Side-chain changes in a minibinder against a YdhG-like protein

The target was a YdhG-like domain-containing protein, of which the sequence used here may represent a single domain. Its binding site combined strands, loops and helices, and the binder was a helical protein of 93 residues.

Target sequence: MASIQADTVEEYLAKLPENRKDSFLEVRQMIIDNLPDGYVESINWGMLSYEVPLQVYPDTYNGEPLMFCALAAQKRNLSLHMMSVYQDQEQRKLLLDAFEELGVKPNMGKSCLRFTNVAKIPMQTIGQLISDCSMDEFIESYEKSRSSDDSAC

Starting binder sequence: GLEKMKEFLKKALEIFDSASEEEFEKLYEEFLKIFKESNLTLDEFLEIVEELFGDNEKYEEILEDLFMFAPSNSLSYEDFYQIIKEAFELFNN

A model of the two together, with the target as the first chain:
């Protein structure tokens, strides 16, 4: 399957494979409905990216906006990236418990959740997890990870 | 871009078992530099993985995690090490 080359959200959506378009749009709407104030939607890295604008927090290691979450259409699946959620033990557990209640074994790594349609993911729980991480909290978490280890010592 | 990342992944897996800690720390810094200087999309990265290792869902899942740490600006050395270790172990089966 060819990669989606797009510079705008509208262009990306127009190029979505038909078999993934409905679920992609539902997940995108869920993200938008639950996204805390300040994050912006863009295309970056070949994905719909929800980011801390550089005008808010410019001091990033690579000069790119910090990415809070992202949604991508891939060859085999859709991927939802919520790095801060998947790496937090308590939030990860809440999500895994929601999958158990749904009766679905999740395909989830350190950085992403892979699924074929919205019936395979606990949409309400995911929306709550998105809403629980304000932009200020995400920036604080990033600053702590940069100065973790022995930097405070 | 694409060719540098492909060469990097080959190198990292080839030397994993023999590399000193210092050598592996340099690989980590090299990864961050290649990624920062490239305009790779996720799909382009996964095409490299498929070219190197075949259409293997497990390799793609493991190495997708590596890619995604860079946009979120959160890749630690330990996470880098564990991801490459996991890929190496799968390759040797």
């Amino acid at each position: 399957m060819a990669s989606i080359q797009a510079d705008t959200v509208e262009e990306y959506l127009a190029k979505l494979p038909e078999n993934r378009k409905d679920s992609f749009l539902e997940v995108r709407q869920m993200i938008i409905d639950n996204l805390p104030d300040g994050y912006v939607e863009s295309i970056n890295w070949g994905m719909l990216s929800y980011e801390v604008p550089l005008q808010v927090y410019p001091d990033t290691y690579n000069g790119e906006p910090l990415m809070f979450c992202a949604l991508a259409a891939q060859k085999r699946n859709l991927s939802l990236h919520m790095m801060s959620v998947y790496q937090d033990q308590e939030q990860r557990k809440l999500l895994l418990d929601a999958f158990e209640e749904l009766g679905v074994k999740p395909n989830m790594g350190k950085s992403c959740l892979r699924f074929t349609n919205v019936a395979k993911i606990p949409m309400q729980t995911i929306g709550q997890l998105i809403s629980d991480c304000s932009m200020d909290e995400f920036i604080e978490s990033y600053e702590k990870s940069r100065s973790s280890d022995d930097s405070a010592c | 871009g694409l060719e540098k990342m492909k060469e990097f992944l080959k190198k990292a897996l080839e030397i994993f078992d023999s590399a000193s800690e210092e050598e592996f720390e340099k690989l980590y810094e090299e990864f961050l530099k290649i990624f920062k200087e490239s305009n790779l999309t996720l799909d382009e990265f996964l095409e490299i993985v498929e070219e190197l290792f075949g259409d293997n869902e497990k390799y793609e899942e493991i190495l997708e995690d590596l890619f995604m740490f860079a946009p979120s600006n959160s890749l630690s050395y330990e996470d880098f090490y564990q991801i490459i270790k996991e890929a190496f172990e799968l390759f040797n089966n």

In the starting complex, the target's W45, M47, M67 and M83 offered nonpolar surface, while its K75, R76, K110 and R114 supplied positive charge. The binder met them mainly through its fourth helix. All structures and binding effects described here were computed, and experiments might show otherwise. Each variant was compared with the baseline, the best design up to that point, and every change refers to a binder position.

L46G+E57K+E60D+M68L was expected to hurt binding. In the baseline, the binder's E57 lay against target R76, its E60 formed a salt bridge with that arginine, and its L46 grazed target Q74. Binder M68 rested on the target's M47, M67, H81 and S111. The variant could not be placed reliably on the target, so the loss could not be traced to particular contacts.

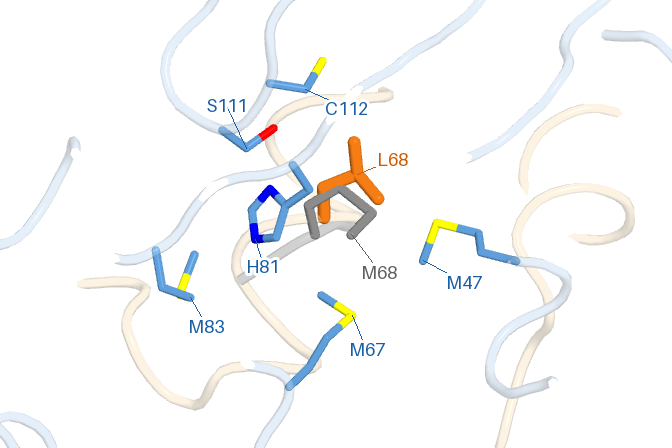
M68L is shown near target M47, M67, H81 and S111, with the old side chain gray, the new one orange and target residues blue. Dashes in these pictures mark polar contacts in a single prediction; the text follows the consensus of the predictions, so the two can differ.

F35L+E64P gave a large predicted loss. Binder F35, in the second helix, had packed against target W45. Binder E64, in the fourth, had hydrogen-bonded to target Q74 and S79 and paired with R114. No dependable binding arrangement emerged. Proline removes the charge and tends to disrupt a helix, making it a plausible cause, although the two changes were not separated.

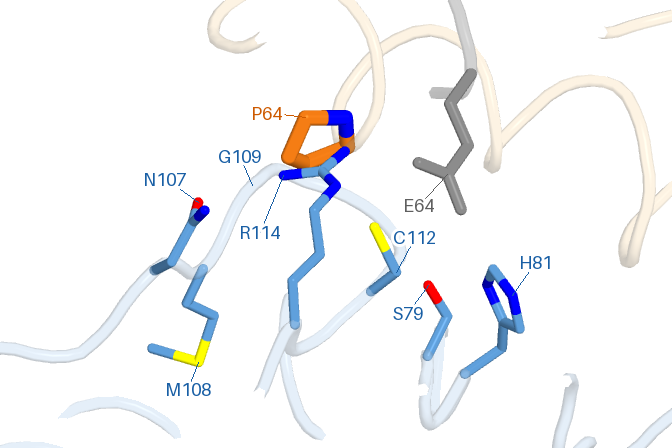
E64P is laid onto the earlier design's pose, near target S79, H81, C112 and R114.

With F69L+Y77F, predicted affinity rose. Binder F69 had touched target M83 and K110, whereas the smaller leucine met Y86 and K110. Position 77, in the fifth helix, made no persistent target contact with either side chain. Binder M68 also reached target C112, and the backbone of binder P71 gained a hydrogen bond to target N62. Leucine may have let the helix settle more closely, but an internal effect of Y77F remained possible. Both changes entered the baseline.

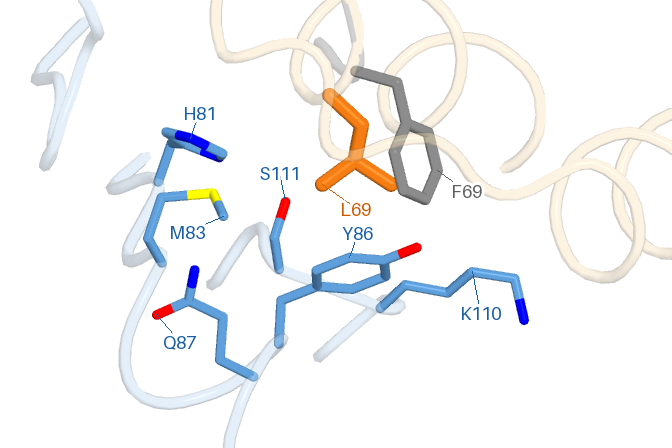
F69L is shown with target M83, Y86 and K110.

N73Q left predicted affinity essentially unchanged. The asparagine, in the loop after the binder's fourth helix, lay against target Y61 and Y142. The longer glutamine also reached T60, N62 and L66 and hydrogen-bonded to Y61 and N62. However, the backbone bonds from binder P71 to target N62 and from binder S76 to target Y86 disappeared, perhaps cancelling any benefit. The asparagine was retained.

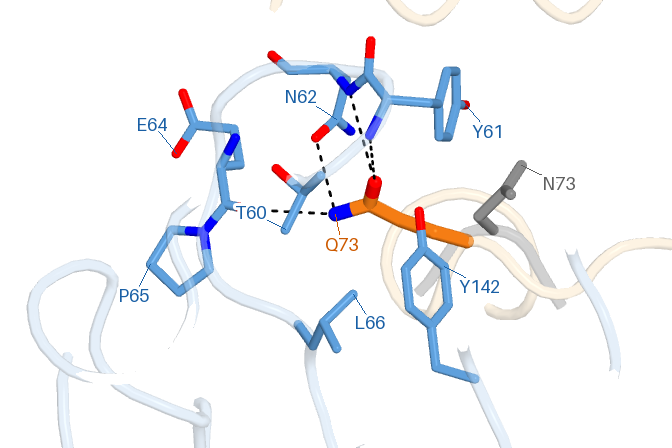
N73Q is shown with target T60, Y61, N62, L66 and Y142.

E50A+E60M+E61L+S76D was predicted to destabilize the complex. Binder E50 and E60 lost their salt bridges to target K75 and R76, respectively. Leucine at binder position 61 spread across target N107, M108, G109, C112 and R114 but gave up the hydrogen bond to N107, and aspartate at 76 lost the backbone bond to target Y86. Added nonpolar contact was probably a poor substitute for acidic groups beside this basic surface.

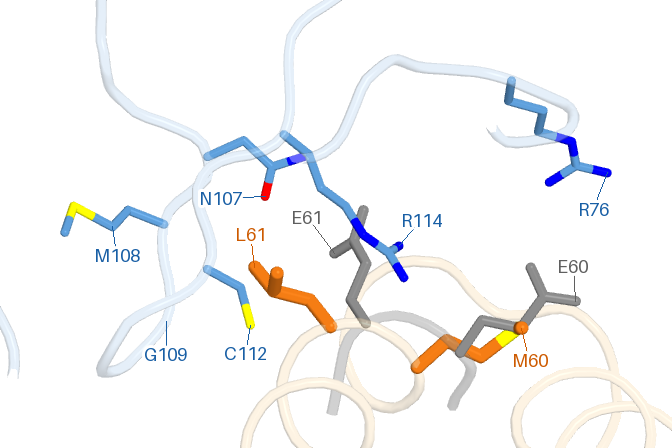
E61L and E60M are shown with target R76, N107, C112 and R114.

P71A produced a large predicted gain. The proline, late in the binder's fourth helix, had contacted target W45 and M67. Alanine gave up M67 but kept W45 and the backbone bond to N62. Elsewhere, binder L32 reached target Y61, binder L42 reached target M47, and binder E60 added a salt bridge to target K75. Alanine restores the backbone NH that proline lacks, so a more regular, better seated helix was a reasonable explanation. This single change was carried forward.

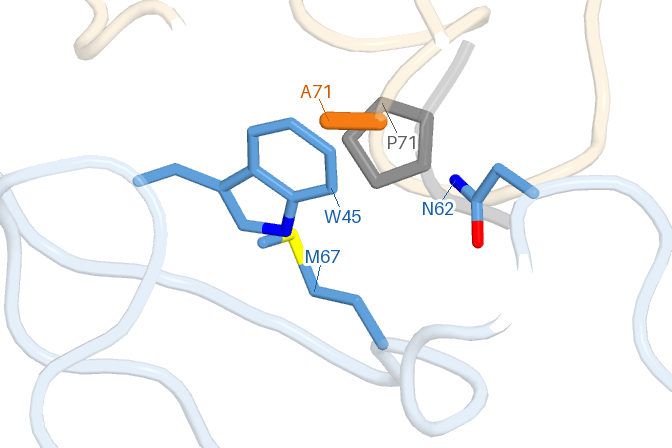
P71A is shown with target W45, N62 and M67.

M68L alone was predicted to be neutral. Leucine kept the methionine's contacts with target M47, H81 and C112 but no longer reached M67, and binder E64 lost touch with target C112. This hollow apparently accepted either medium-sized nonpolar side chain. Methionine stayed in the baseline.

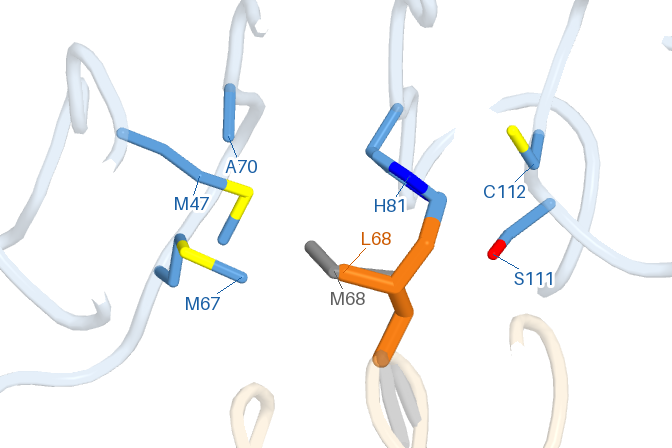
M68L is shown with target M47, M67, H81 and C112.

Predicted affinity fell sharply with L42W+E61Y+E64W+S72Y, and the binder adopted a different pose. Binder position 42 lost its backbone bond to target W45, and position 61 lost its bonds to target N107 and R114. Tryptophan at 64 abandoned target Q74, S79 and R114 for W45, M47, M67 and H81, while tyrosine at 72 extended to target L66 and Y142. The four aromatic side chains found new contacts, but together they seemed incompatible with the original fit and its polar network.

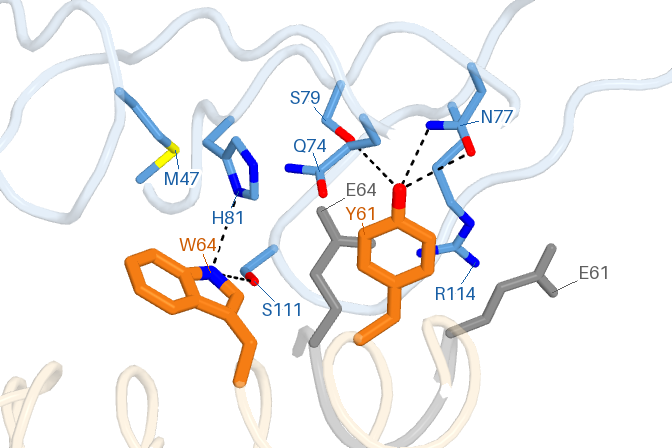
E64W and E61Y are shown with target M47, Q74, N77, S79, H81 and R114.

F35Y+A70L brought a predicted loss. Binder position 35 still packed against target W45, and position 70 kept its backbone bond to target N62. Only the contact between binder K36 and target N62 disappeared, which did little to explain the result. The extra hydroxyl or the bulkier leucine may have been awkward to accommodate.

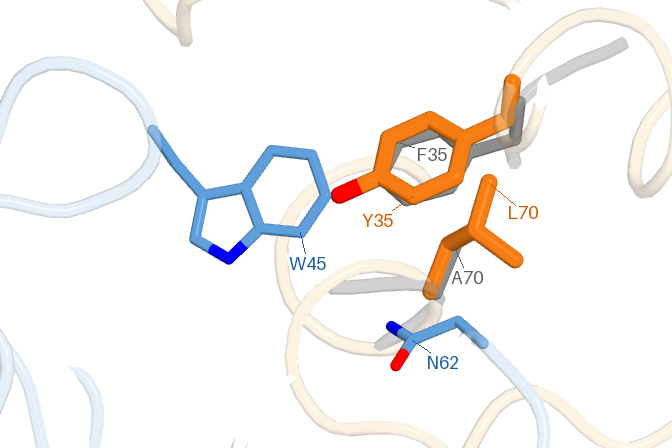
F35Y and A70L are shown with target W45 and N62.

Q82E was expected neither to help nor to hurt. The glutamine, in the binder's fifth helix, had only brushed target K110, and glutamate formed a salt bridge with it. An exposed ion pair often yields little because water already satisfies both charges, which may have applied here. The change was not kept.

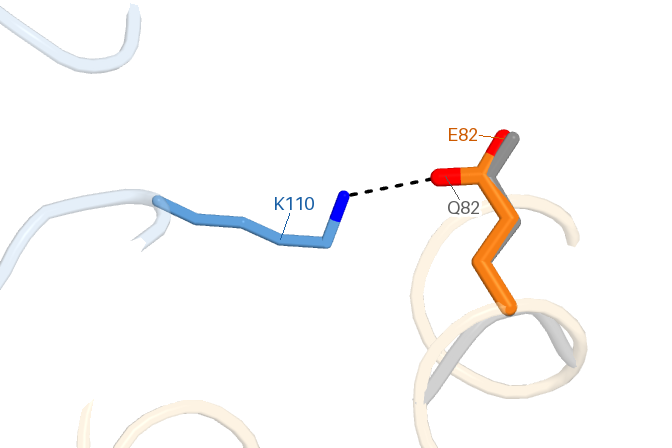
Q82E is shown with target K110.

L32M+A71E+N73K+S76D was predicted to destabilize the complex severely. In the baseline, binder L32 touched target Y61, binder A71 sat against target W45, and binder N73 hydrogen-bonded to target Y61 and N62. Binder S76 made only glancing contacts. The variant had no trustworthy pose. Placing long, charged side chains at the closely fitted positions 71 and 73 was a possible cause, although neither change was tested alone.

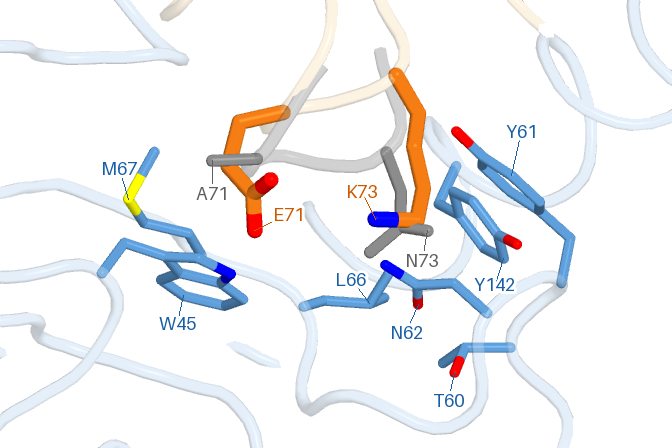
N73K and A71E are shown with target W45, Y61, N62, L66 and Y142.

D55W+E64F+N73Y+Q82W was expected to hurt greatly. Binder position 55 lost its salt bridges to target K75 and R76, as did the unchanged binder E60. Phenylalanine at 64 still touched target S79 and C112 but lost the glutamate's hydrogen bonds and pairing with R114. Tyrosine at 73 left target Y61 and N62 for the region around Y142, and tryptophan at 82 found no lasting partner. Again, aromatic bulk appeared unable to replace complementary charge.

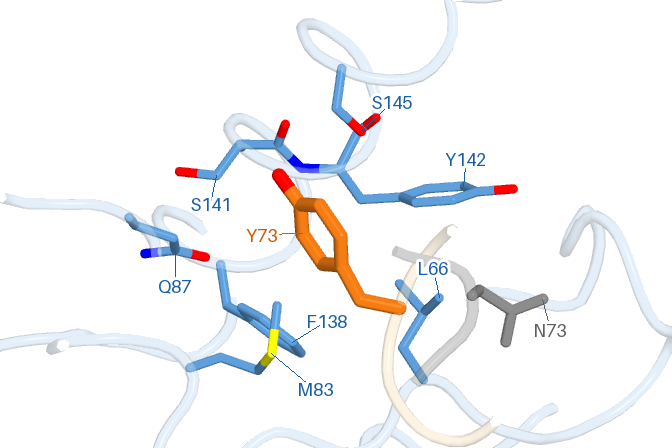
N73Y is shown with target M83, F138, S141, Y142 and S145.

M68L+S74A made no appreciable difference to predicted affinity. Leucine at 68 lost target M67 as before. Alanine at binder loop position 74 preserved the contact with target M83 and the backbone bond to Y86, suggesting that the serine hydroxyl was dispensable. The baseline was unaltered.

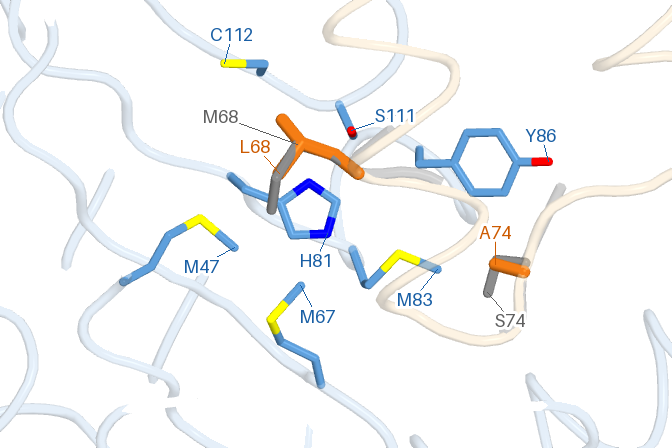
M68L and S74A are shown with target M47, M67, H81, M83, Y86 and C112.

N39K+E57K+S76T+E78K was predicted to stabilize the complex. Binder loop position 39, previously without a steady partner, now hydrogen-bonded to target N44, packed on W45 and formed a salt bridge with the target's E64. Binder position 57 stayed against target R76 despite its reversed charge. The binder also engaged the target's C-terminal tail: T76 hydrogen-bonded to D150 and touched A152, the backbone of K78 bonded to D150, and that of S74 bonded to C153. The gain may have come from extending the interface in both places, although chain ends are often mobile. All four changes were adopted.

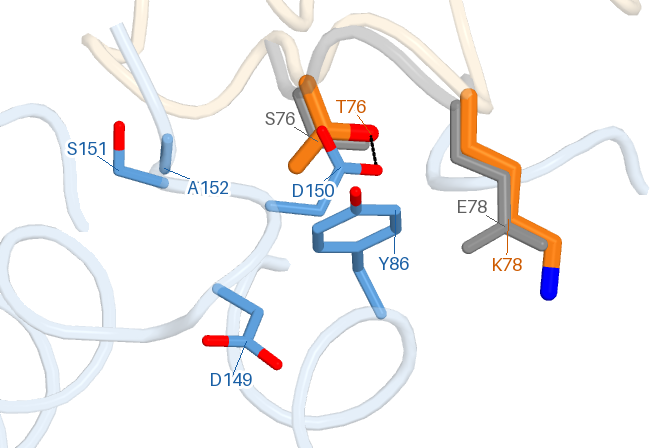
S76T and E78K are shown with target Y86, D149, D150 and A152.

L46G had no clear effect on predicted affinity. The leucine, in the binder's third helix, had only skimmed target Q74, and glycine made no steady contact. Binder L42 lost target M47 and binder M68 lost target M67, apparently at little cost. Leucine was retained.

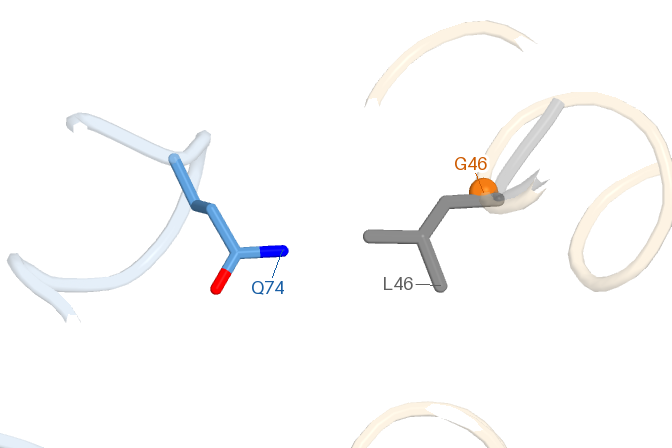
L46G is shown with target Q74.

E60D+M68L was likewise predicted to be neutral and was not adopted. The shorter aspartate kept the salt bridge to target R76 but lost the one to K75, while leucine again gave up target M67. Every change in the first variant had thus been tolerated in a later setting, so its predicted loss may have depended on their combination or on the starting background.

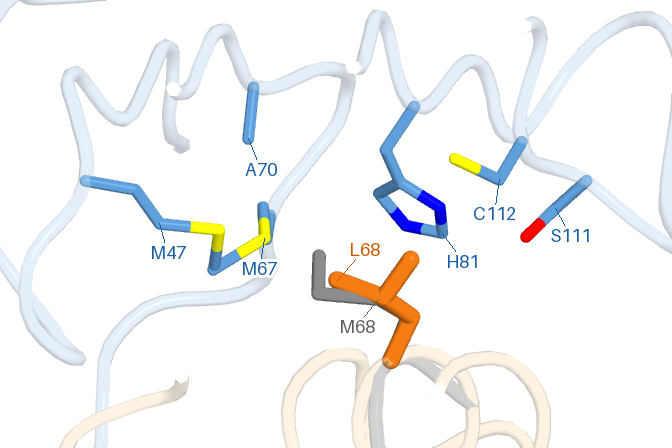
M68L is shown with target M47, M67, H81 and C112.

The best design overall carried N39K+E57K+F69L+P71A+S76T+Y77F+E78K. It showed a large predicted gain over the starting binder, and its interface was modelled with confidence.

Final binder sequence: GLEKMKEFLKKALEIFDSASEEEFEKLYEEFLKIFKESKLTLDEFLEIVEELFGDNKKYEEILEDLFMLAASNSLTFKDFYQIIKEAFELFNN

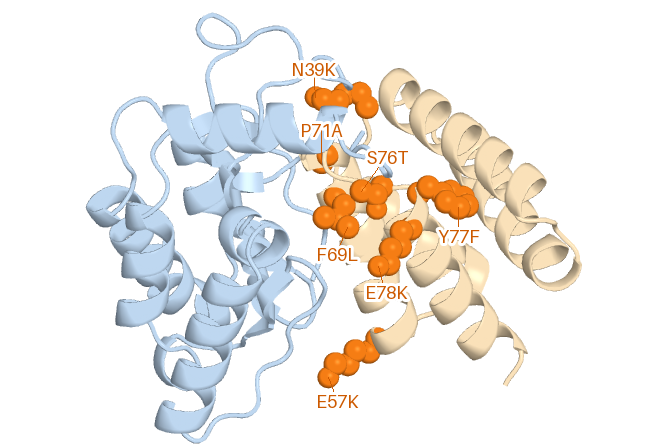
The whole final complex is shown with the target pale blue, the binder pale orange and side chains that differ from the start as orange spheres.

Taken together, the predictions favored a nonpolar center bordered by complementary charges. At the center, they favored binder F35 and a small, helix-forming A71 against target W45, with L42 bonded to that residue's backbone. Methionine or leucine suited binder position 68, beside target M47 and H81, and an amide side chain suited position 73, beside target Y61 and N62. P71A was the only gain attributable to a single change. F69L and Y77F were supported only as a pair, and K39 and the residues meeting the target's tail only as part of a group.

Around that center, the predictions favored acidic binder residues at 50, 55 and 60, facing target K75 and R76, and glutamates at 61 and 64, facing target N107, S79 and R114. They disfavored proline in the fourth helix and combinations that replaced these acids with nonpolar or aromatic groups or put charges at 71 and 73. Binder positions 46, 74 and 82 tolerated the changes tried, and additional contacts did not by themselves raise predicted affinity.